# Shaping a minibinder for a DUF507 protein

The starting design is a 76-residue minibinder whose two helices and connecting loop rest against a DUF507 domain-containing protein from unclassified Bdellovibrionales. All structures and changes in binding here are predictions, not measurements.

Target: MTIEVGERLVKAMKISKVQVERLVRNVFESLEGQSIVTYKAPKEKVIQRSIKAVTDNIDEERQIVFAAQKMVDDLEAQNPGAFDRHKMLQMVKKKIAEERKFIL

Starting binder: SRERERERERERELREIVRYFRRRKGQMVRQFFRVFTNNYGLSGAPRKFRGIRRLHRKIREVLQEQMLEVIREVLA

The predicted pose of the binder on its target:
Amino acid sequence: MTIEVGERLVKAMKISKVQVERLVRNVFESLEGQSIVTYKAPKEKVIQRSIKAVTDNIDEERQIVFAAQKMVDDLEAQNPGAFDRHKMLQMVKKKIAEERKFIL
Amino acid sequence: SRERERERERERELREIVRYFRRRKGQMVRQFFRVFTNNYGLSGAPRKFRGIRRLHRKIREVLQEQMLEVIREVLA
């Protein structure tokens, strides 16, 4: 049960590049349709910069989660049953994110 | 009873996926807004406050709609 739930959540956190590009392009199309924005650079270049910014942010979050999981795994192996894993994971995640100046 | 337990498990999974995508939406809004305010090509620096709020709100609205689509794809 817990493993199955965790696997689907992990898959959801691995949003694909196709999904990211679709999201980004739809935002730009909507903004153009509302006449809210004026492009100062070629539209495709702005779109690619946006895709990269979103993708980099997702990748950094994944790295932080992975690092936190590894630290909690090590702590749990050294002190079996000593703490609430979920609570500890959230605390370590927040600490690592703060150190990297990443907003969770 | 087994069917009921699978239903509760799916409900818990859905709640966690929704929480994840709400956080992800907030991050994407922030990244889009950063691209805009850094003058990578959407509009020149300072716009009226009203225009900036409208941009932020529109980005949130579109991302909300698209995130629902992504959630359906993940759960399919």
């Amino acid at each position: 049960m817990t493993i199955e739930v965790g696997e689907r959540l992990v898959k959801a956190m691995k949003i694909s590049k196709v999904q990211v590009e679709r999201l980004v392009r739809n935002v730009f199309e909507s903004l153009e349709g509302q006449s809210i924005v004026t492009y100062k650079a070629p539209k495709e270049k702005v779109i690619q910069r946006s895709i990269k910014a979103v993708t980099d942010n997702i990748d950094e979050e994944r790295q932080i989660v992975f690092a936190a999981q590894k630290m909690v795994d090590d702590l749990e192996a050294q002190n079996p049953g000593a703490f609430d894993r979920h609570k500890m994971l959230q605390m370590v995640k927040k600490k690592i994110a703060e150190e990297r100046k990443f907003i969770l | 009873s087994r069917e009921r337990e699978r239903e509760r498990e799916r409900e818990r999974e859905l709640r966690e996926i929704v929480r994840y995508f709400r956080r992800r939406k907030g991050q994407m809004v922030r990244q889009f807004f950063r691209v805009f305010t850094n003058n990578y090509g959407l509009s020149g620096a300072p716009r009226k406050f009203r225009g900036i709020r409208r941009l932020h709100r529109k980005i949130r609205e579109v991302l909300q709609e698209q995130m629902l689509e992504v959630i359906r794809e993940v759960l399919a």

Both binder helices cover a hydrophobic patch around the target's Leu23 and Val27. The first also pairs arginines with the target's Glu61, while the loop runs alongside the target's Thr38 and Lys40. Each mutant is made from, and compared with, the working design, the best so far.

## R30P and L55S

The binder's Arg30 touches the target's Ile103, and Leu55 its Leu31 and Ile36. Does this mutant hold on as well as before? No, its predicted hold is weaker, with no reliable pose. Proline may disrupt the helix, and serine offers little hydrophobic surface.

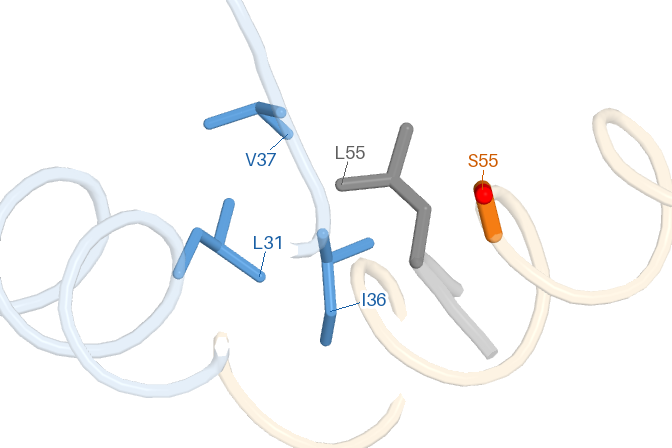
L55S near the target's Leu31, Ile36 and Val37, with the old side chain gray, the new one orange and target residues blue. In every panel, a dashed line is a polar contact in that particular model; the text goes by what most predictions agree on, which may be fewer bonds.

## S43E

The binder's Ser43 shares a backbone hydrogen bond with the target's Thr38. How does glutamate alter the interaction? Predicted binding is essentially unchanged, so serine stays. Glu43 touches the target's Lys40 and keeps the backbone bond, which needs no particular side chain.

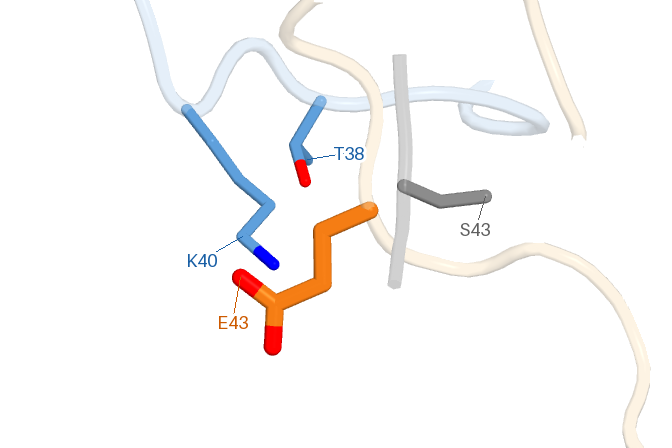
S43E beside the target's Thr38 and Lys40.

## M28R and L42A

The binder's Met28 lies against the target's Leu23 and Val54, and Leu42 against its Tyr39 and Val46. Do these changes sacrifice strength? Yes, predicted binding falls sharply, and placement becomes uncertain. Charge in a greasy site is a plausible cause, though alanine also removes packing surface.

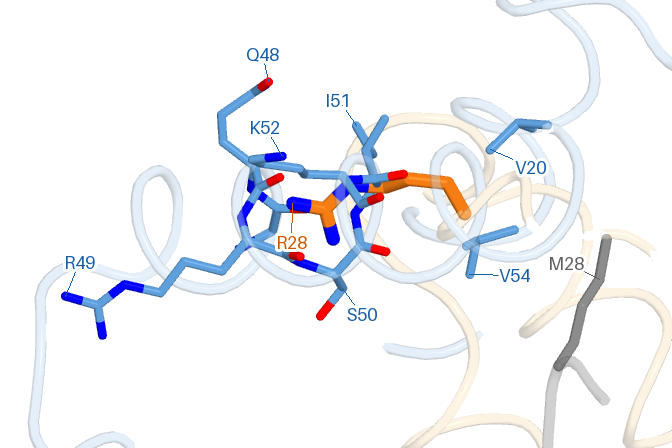
M28R, overlaid on the earlier pose, near the target's Val20, Ser50 and Val54.

## Y40G

The binder's Tyr40 leans on the target's Arg49 and hydrogen-bonds to it through the backbone. Does glycine hold on as well? Yes, and the predicted hold is better, making this the working design. The backbone bond survives, and the binder's Ser43 gains a hydrogen bond to the target's Thr38. Glycine's flexibility may help the loop settle.

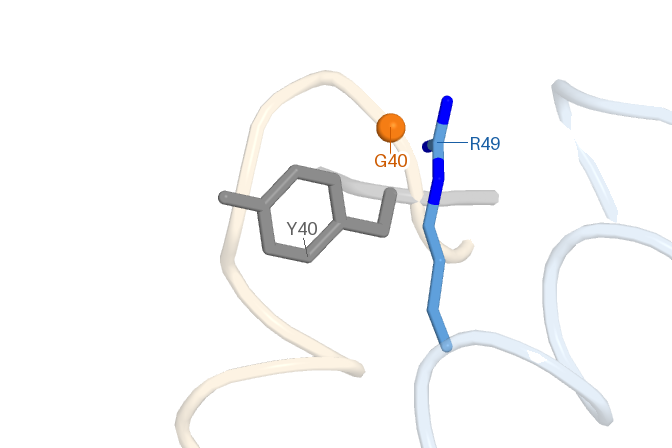
Y40G beside the target's Arg49.

## Q31M and L55F

The binder's Gln31 meets the target's Ala53, Val54 and Asn57, while Leu55 now only grazes its Val27. What happens to the interaction? It is predicted to weaken. Met31 keeps the same partners and Phe55 reaches the target's Leu31, but the binder's Leu42 loses packing. The bulkier ring may shift the fit.

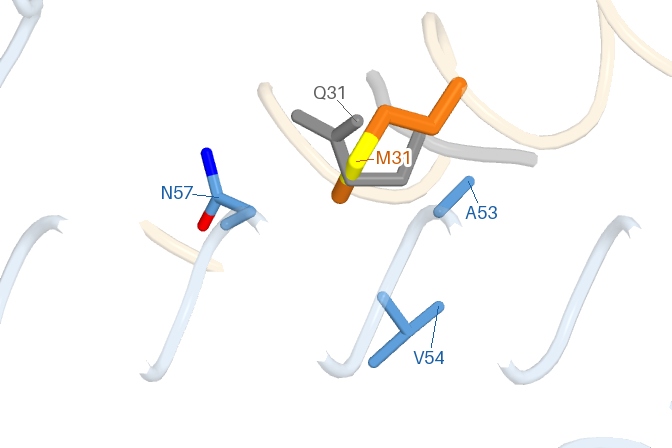
Q31M with the target's Ala53, Val54 and Asn57.

## P46W and V74Y

The binder's Pro46 brushes the target's Ile36, and Val74 packs against and backbone-bonds to its Arg8. Do aromatic rings cost strength? Yes, computed binding declines. Trp46 reaches the target's Lys40 and Tyr74 skims its Lys14, but the loop's backbone pairing with the target's Thr38 is lost, suggesting displacement.

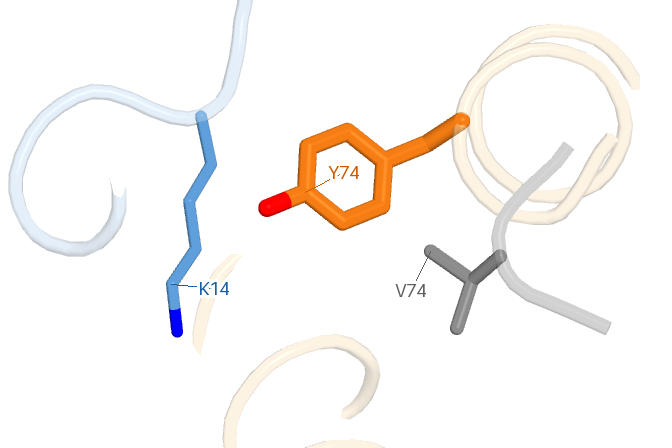
V74Y near the target's Lys14, with the old binder overlaid on the new pose.

## E13R, L42F, G44V and L55Y

The binder's Glu13 salt-bridges the target's Arg8, and Leu42 nestles among its Phe28, Val37, Tyr39 and Val46. Gly44 and Leu55 make only glancing contact. Is the grip maintained? No, it is predicted to be far weaker, without a dependable pose. Charge repulsion and crowding could both contribute.

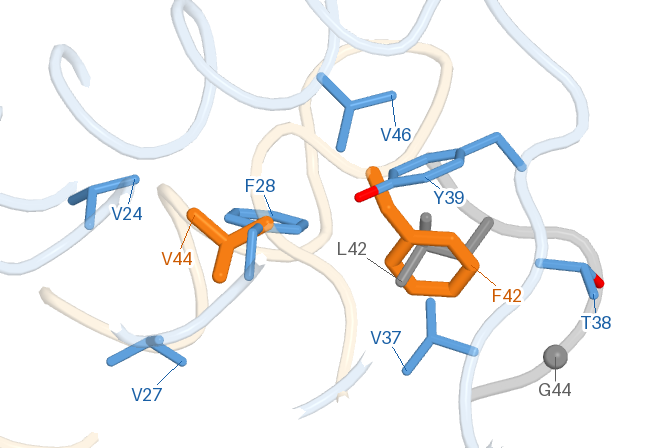
L42F and G44V, overlaid on the earlier pose, near the target's Phe28, Val37, Tyr39 and Val46.

## F32I and S43E

The binder's Phe32 touches the target's Val24, Val27, Phe28 and Ser50, while Ser43 bonds to its Thr38. How does the interaction respond? Predicted binding improves greatly, and both changes are kept. Ile32 touches only the target's Val27. Glu43 now salt-bridges the target's Arg49 and pairs backbones with its Lys40 and Ala41. S43E alone was neutral earlier, so the smaller residue at 32, perhaps with Gly40, may permit this rearrangement.

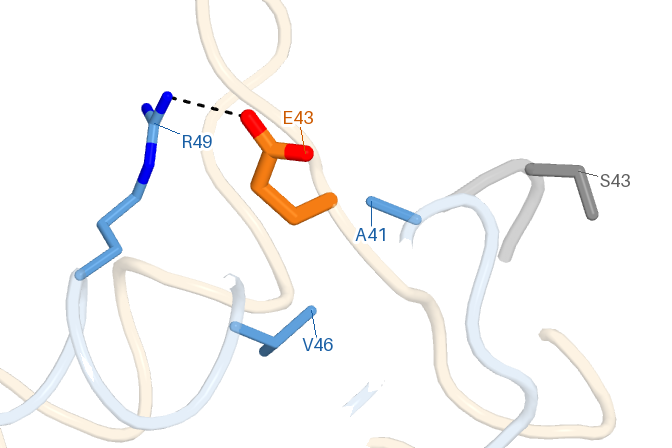
S43E with the target's Ala41, Val46 and Arg49, the old binder overlaid on the new pose.

## F21L and R54Y

The binder's Phe21 rests on the target's Ile15, and Arg54 on its Ile36. Is strength sacrificed? Yes, in the prediction. Tyr54 retains its partner, but Leu21 hardly reaches the target's Ile15, and the binder's Lys58 and Met67 lose contacts. Position 21 may need a ring's reach.

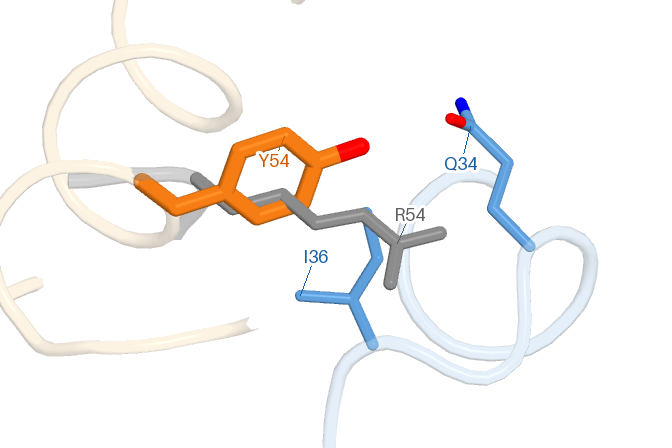
R54Y near the target's Gln34 and Ile36.

## E9A and V62A

The binder's Glu9 touches the target's Val5, and Val62 its Asn26 and Val27. Do alanines hold on as well? No, the modelled hold loosens. Ala9 has no stable partner, and Ala62 keeps only the target's Val27. Thinner packing over the central patch is a likely contributor.

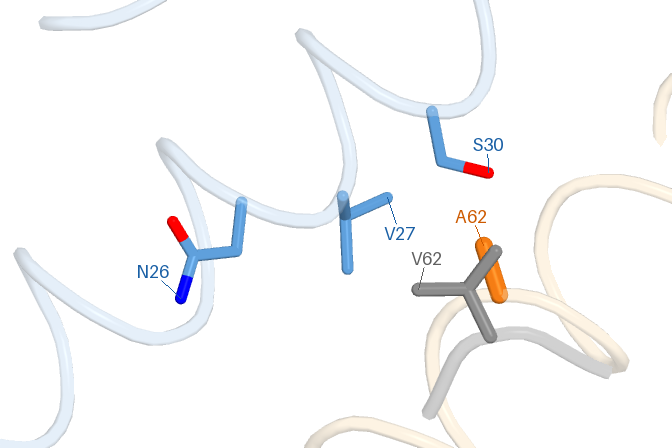
V62A with the target's Asn26, Val27 and Ser30.

## E73R

The binder's Glu73 hydrogen-bonds to the target's Gln19 and salt-bridges its Arg22. What does reversing the charge do? The predicted interaction is diminished. Arg73 finds no lasting partner, and the binder's Leu63 and Val70 lose the target's Leu23. The salt bridge probably helps secure this helix.

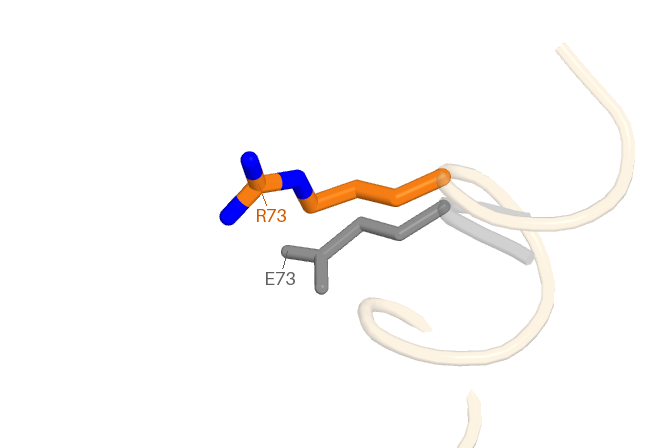
E73R, with the old binder overlaid on the new pose and no target residue close enough to draw.

## R23K

The binder's Arg23 forms a salt bridge with the target's Glu61. Does lysine give up strength? No, predicted strength is preserved, though arginine stays. Lys23 keeps the bridge and touches the target's Leu104, so either positive side chain seems adequate.

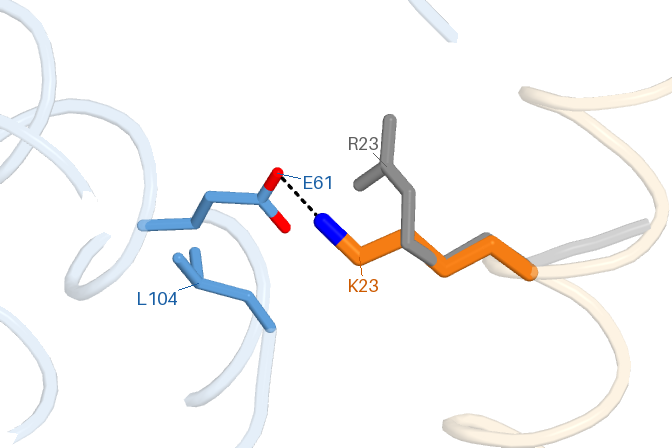
R23K with the target's Glu61 and Leu104.

## F36I

The binder's Phe36 contacts the target's Phe28, Leu31, Val37, Tyr39 and Val46. Does isoleucine hold on as well? Yes, about equally in the prediction, and phenylalanine remains. Ile36 keeps only the target's Phe28, which the binder's Ile32 now also touches. The contacts do not explain why losing so much costs so little.

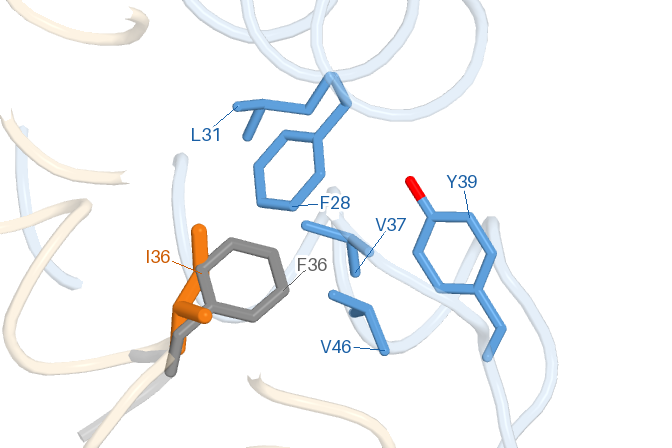
F36I among the target's Phe28, Leu31, Val37, Tyr39 and Val46.

## E9I, F21Y, L42V and Q66D

The binder's Glu9 touches the target's Val5, Phe21 its Ile15, and Gln66 its Leu23 and Asn26. Leu42 now just skims the target's Lys40. How is the interaction altered? It is predicted to strengthen, and all four changes carry forward. Tyr21 keeps its packing and hydrogen-bonds to the target's Ala12 backbone, while Asp66 retains the hydrogen bond to the target's Asn26. Ile9 and Val42 contribute little contact. The new hydroxyl is an appealing explanation, but no mutant isolates it.

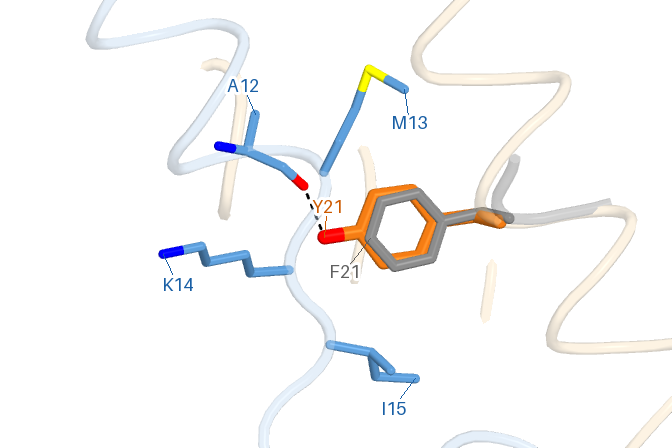
F21Y with the target's Ala12, Met13, Lys14 and Ile15.

## I17V, R24D, E73Y and V74S

The binder's Ile17 and Val74 both touch the target's Ala12, Ile17 also meeting its Leu9. Arg24 and Glu73 salt-bridge the target's Glu61 and Arg22, respectively. Does strength suffer? Yes, the predicted loss is large. Val17 and Ser74 shift toward the target's Met13, Tyr73 has no steady partner, and Asp24 faces the target's like-charged Glu61. Breaking both bridges probably matters.

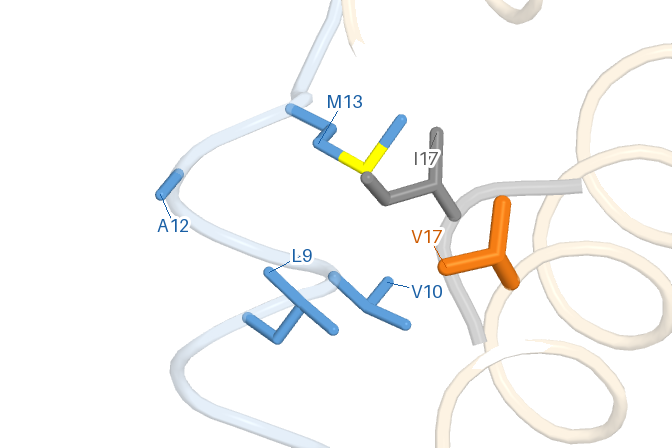
I17V near the target's Leu9, Val10, Ala12 and Met13.

## I59Y

The binder's Ile59 sits against the target's Val27 and Leu31. Does tyrosine grip as well? No, computed binding is much poorer, and no convincing pose emerges. A large, polar-tipped ring probably cannot fit this snug hydrophobic site.

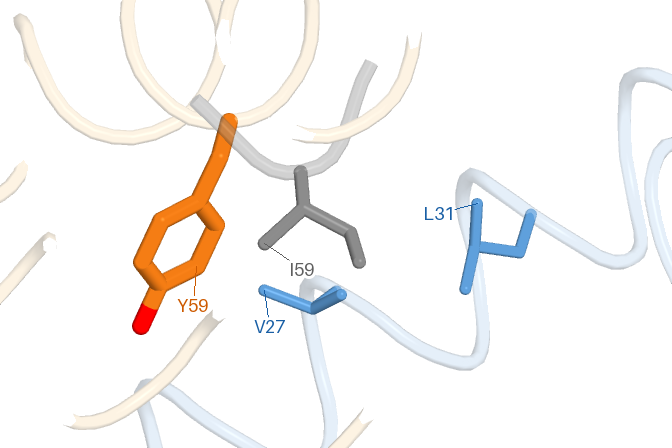
I59Y, overlaid on the earlier pose, with the target's Val27 and Leu31.

## M28D and Q31K

The binder's Met28 covers the target's Leu23 and Val54, and Gln31 its Ala53, Val54 and Asn57. How do charges affect the interaction? It is predicted to weaken greatly, leaving the pose unresolved. As with M28R, burying charge is a likely problem, although neither change at 28 was tried alone.

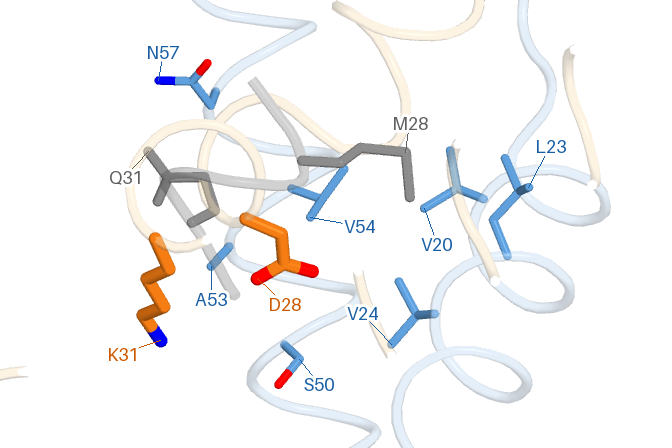
M28D and Q31K, overlaid on the earlier pose, near the target's Leu23, Ala53, Val54 and Asn57.

## Q31L and K58V

The binder's Gln31 has those same partners, and Lys58 lies along the target's Leu31, Gln34 and Ile36. Is strength lost? No, predicted strength holds level, and the working design stands. The new leucine keeps the target's Val54 and Asn57, and the valine its Leu31 and Ile36. Nonpolar contact apparently suffices.

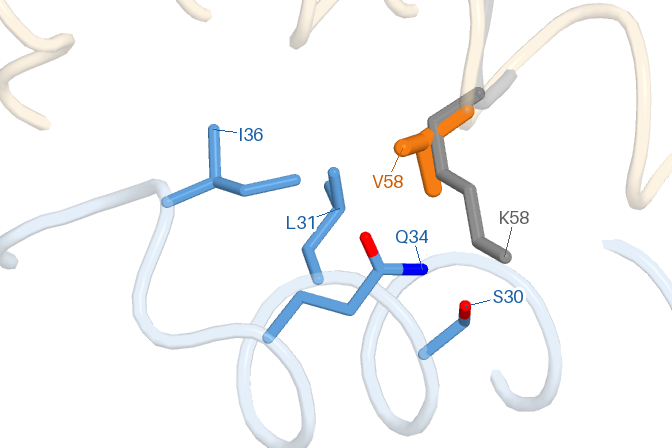
K58V with the target's Ser30, Leu31, Gln34 and Ile36.

## E16I and Q31L

The binder's Glu16 grazes the target's Met13, while Gln31 again meets its Ala53, Val54 and Asn57. Does this mutant hold on as well? Yes, the predicted hold is similar, and neither change is adopted. Ile16 packs against the target's Leu9 and Met13, but the binder's Glu13 and Tyr20 lose contacts, perhaps offsetting that gain.

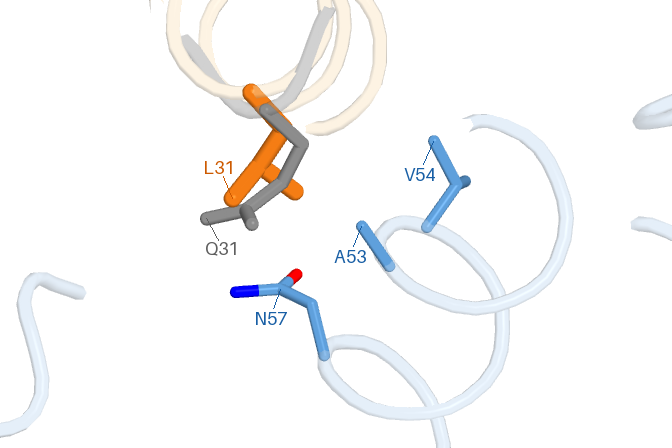
Q31L with the target's Ala53, Val54 and Asn57.

## What this target wants

The best design carries E9I, F21Y, F32I, Y40G, L42V, S43E and Q66D. It is predicted to bind far better than the start, with a confidently modelled interface.

Final binder: SRERERERIRERELREIVRYYRRRKGQMVRQIFRVFTNNGGVEGAPRKFRGIRRLHRKIREVLQEDMLEVIREVLA

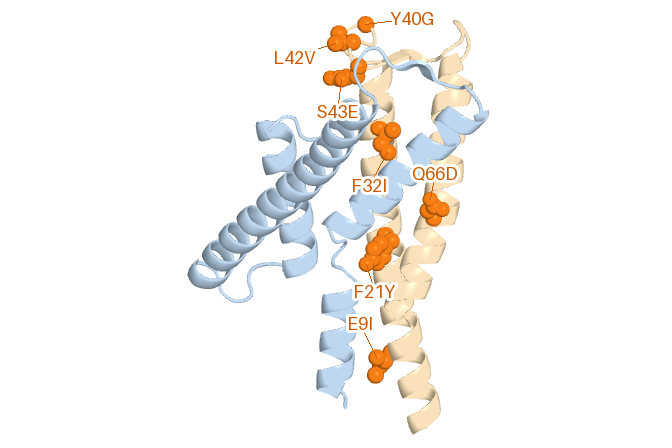
The final complex, target pale blue and binder pale orange, with side chains that differ from the start as orange spheres.

The predictions favor moderately sized hydrophobic side chains at binder positions 28, 32, 55, 59 and 62, covering the target's Leu23, Val27, Leu31 and Val54. Around them, they favor complementary charges: positive at binder positions 23 and 24 for the target's Glu61, and negative at 73 and 43 for its Arg22 and Arg49. The best design also has glycine at 40 to loosen the loop and tyrosine at 21 to reach the target's Ala12 backbone. Binder positions 16, 36 and 58 appear more forgiving.

The predictions argue against charge at binder position 28, large rings at 55 or 59, and reversed salt bridges, though much of this evidence comes from combined changes. Extra contacts alone do not guarantee stronger predicted binding.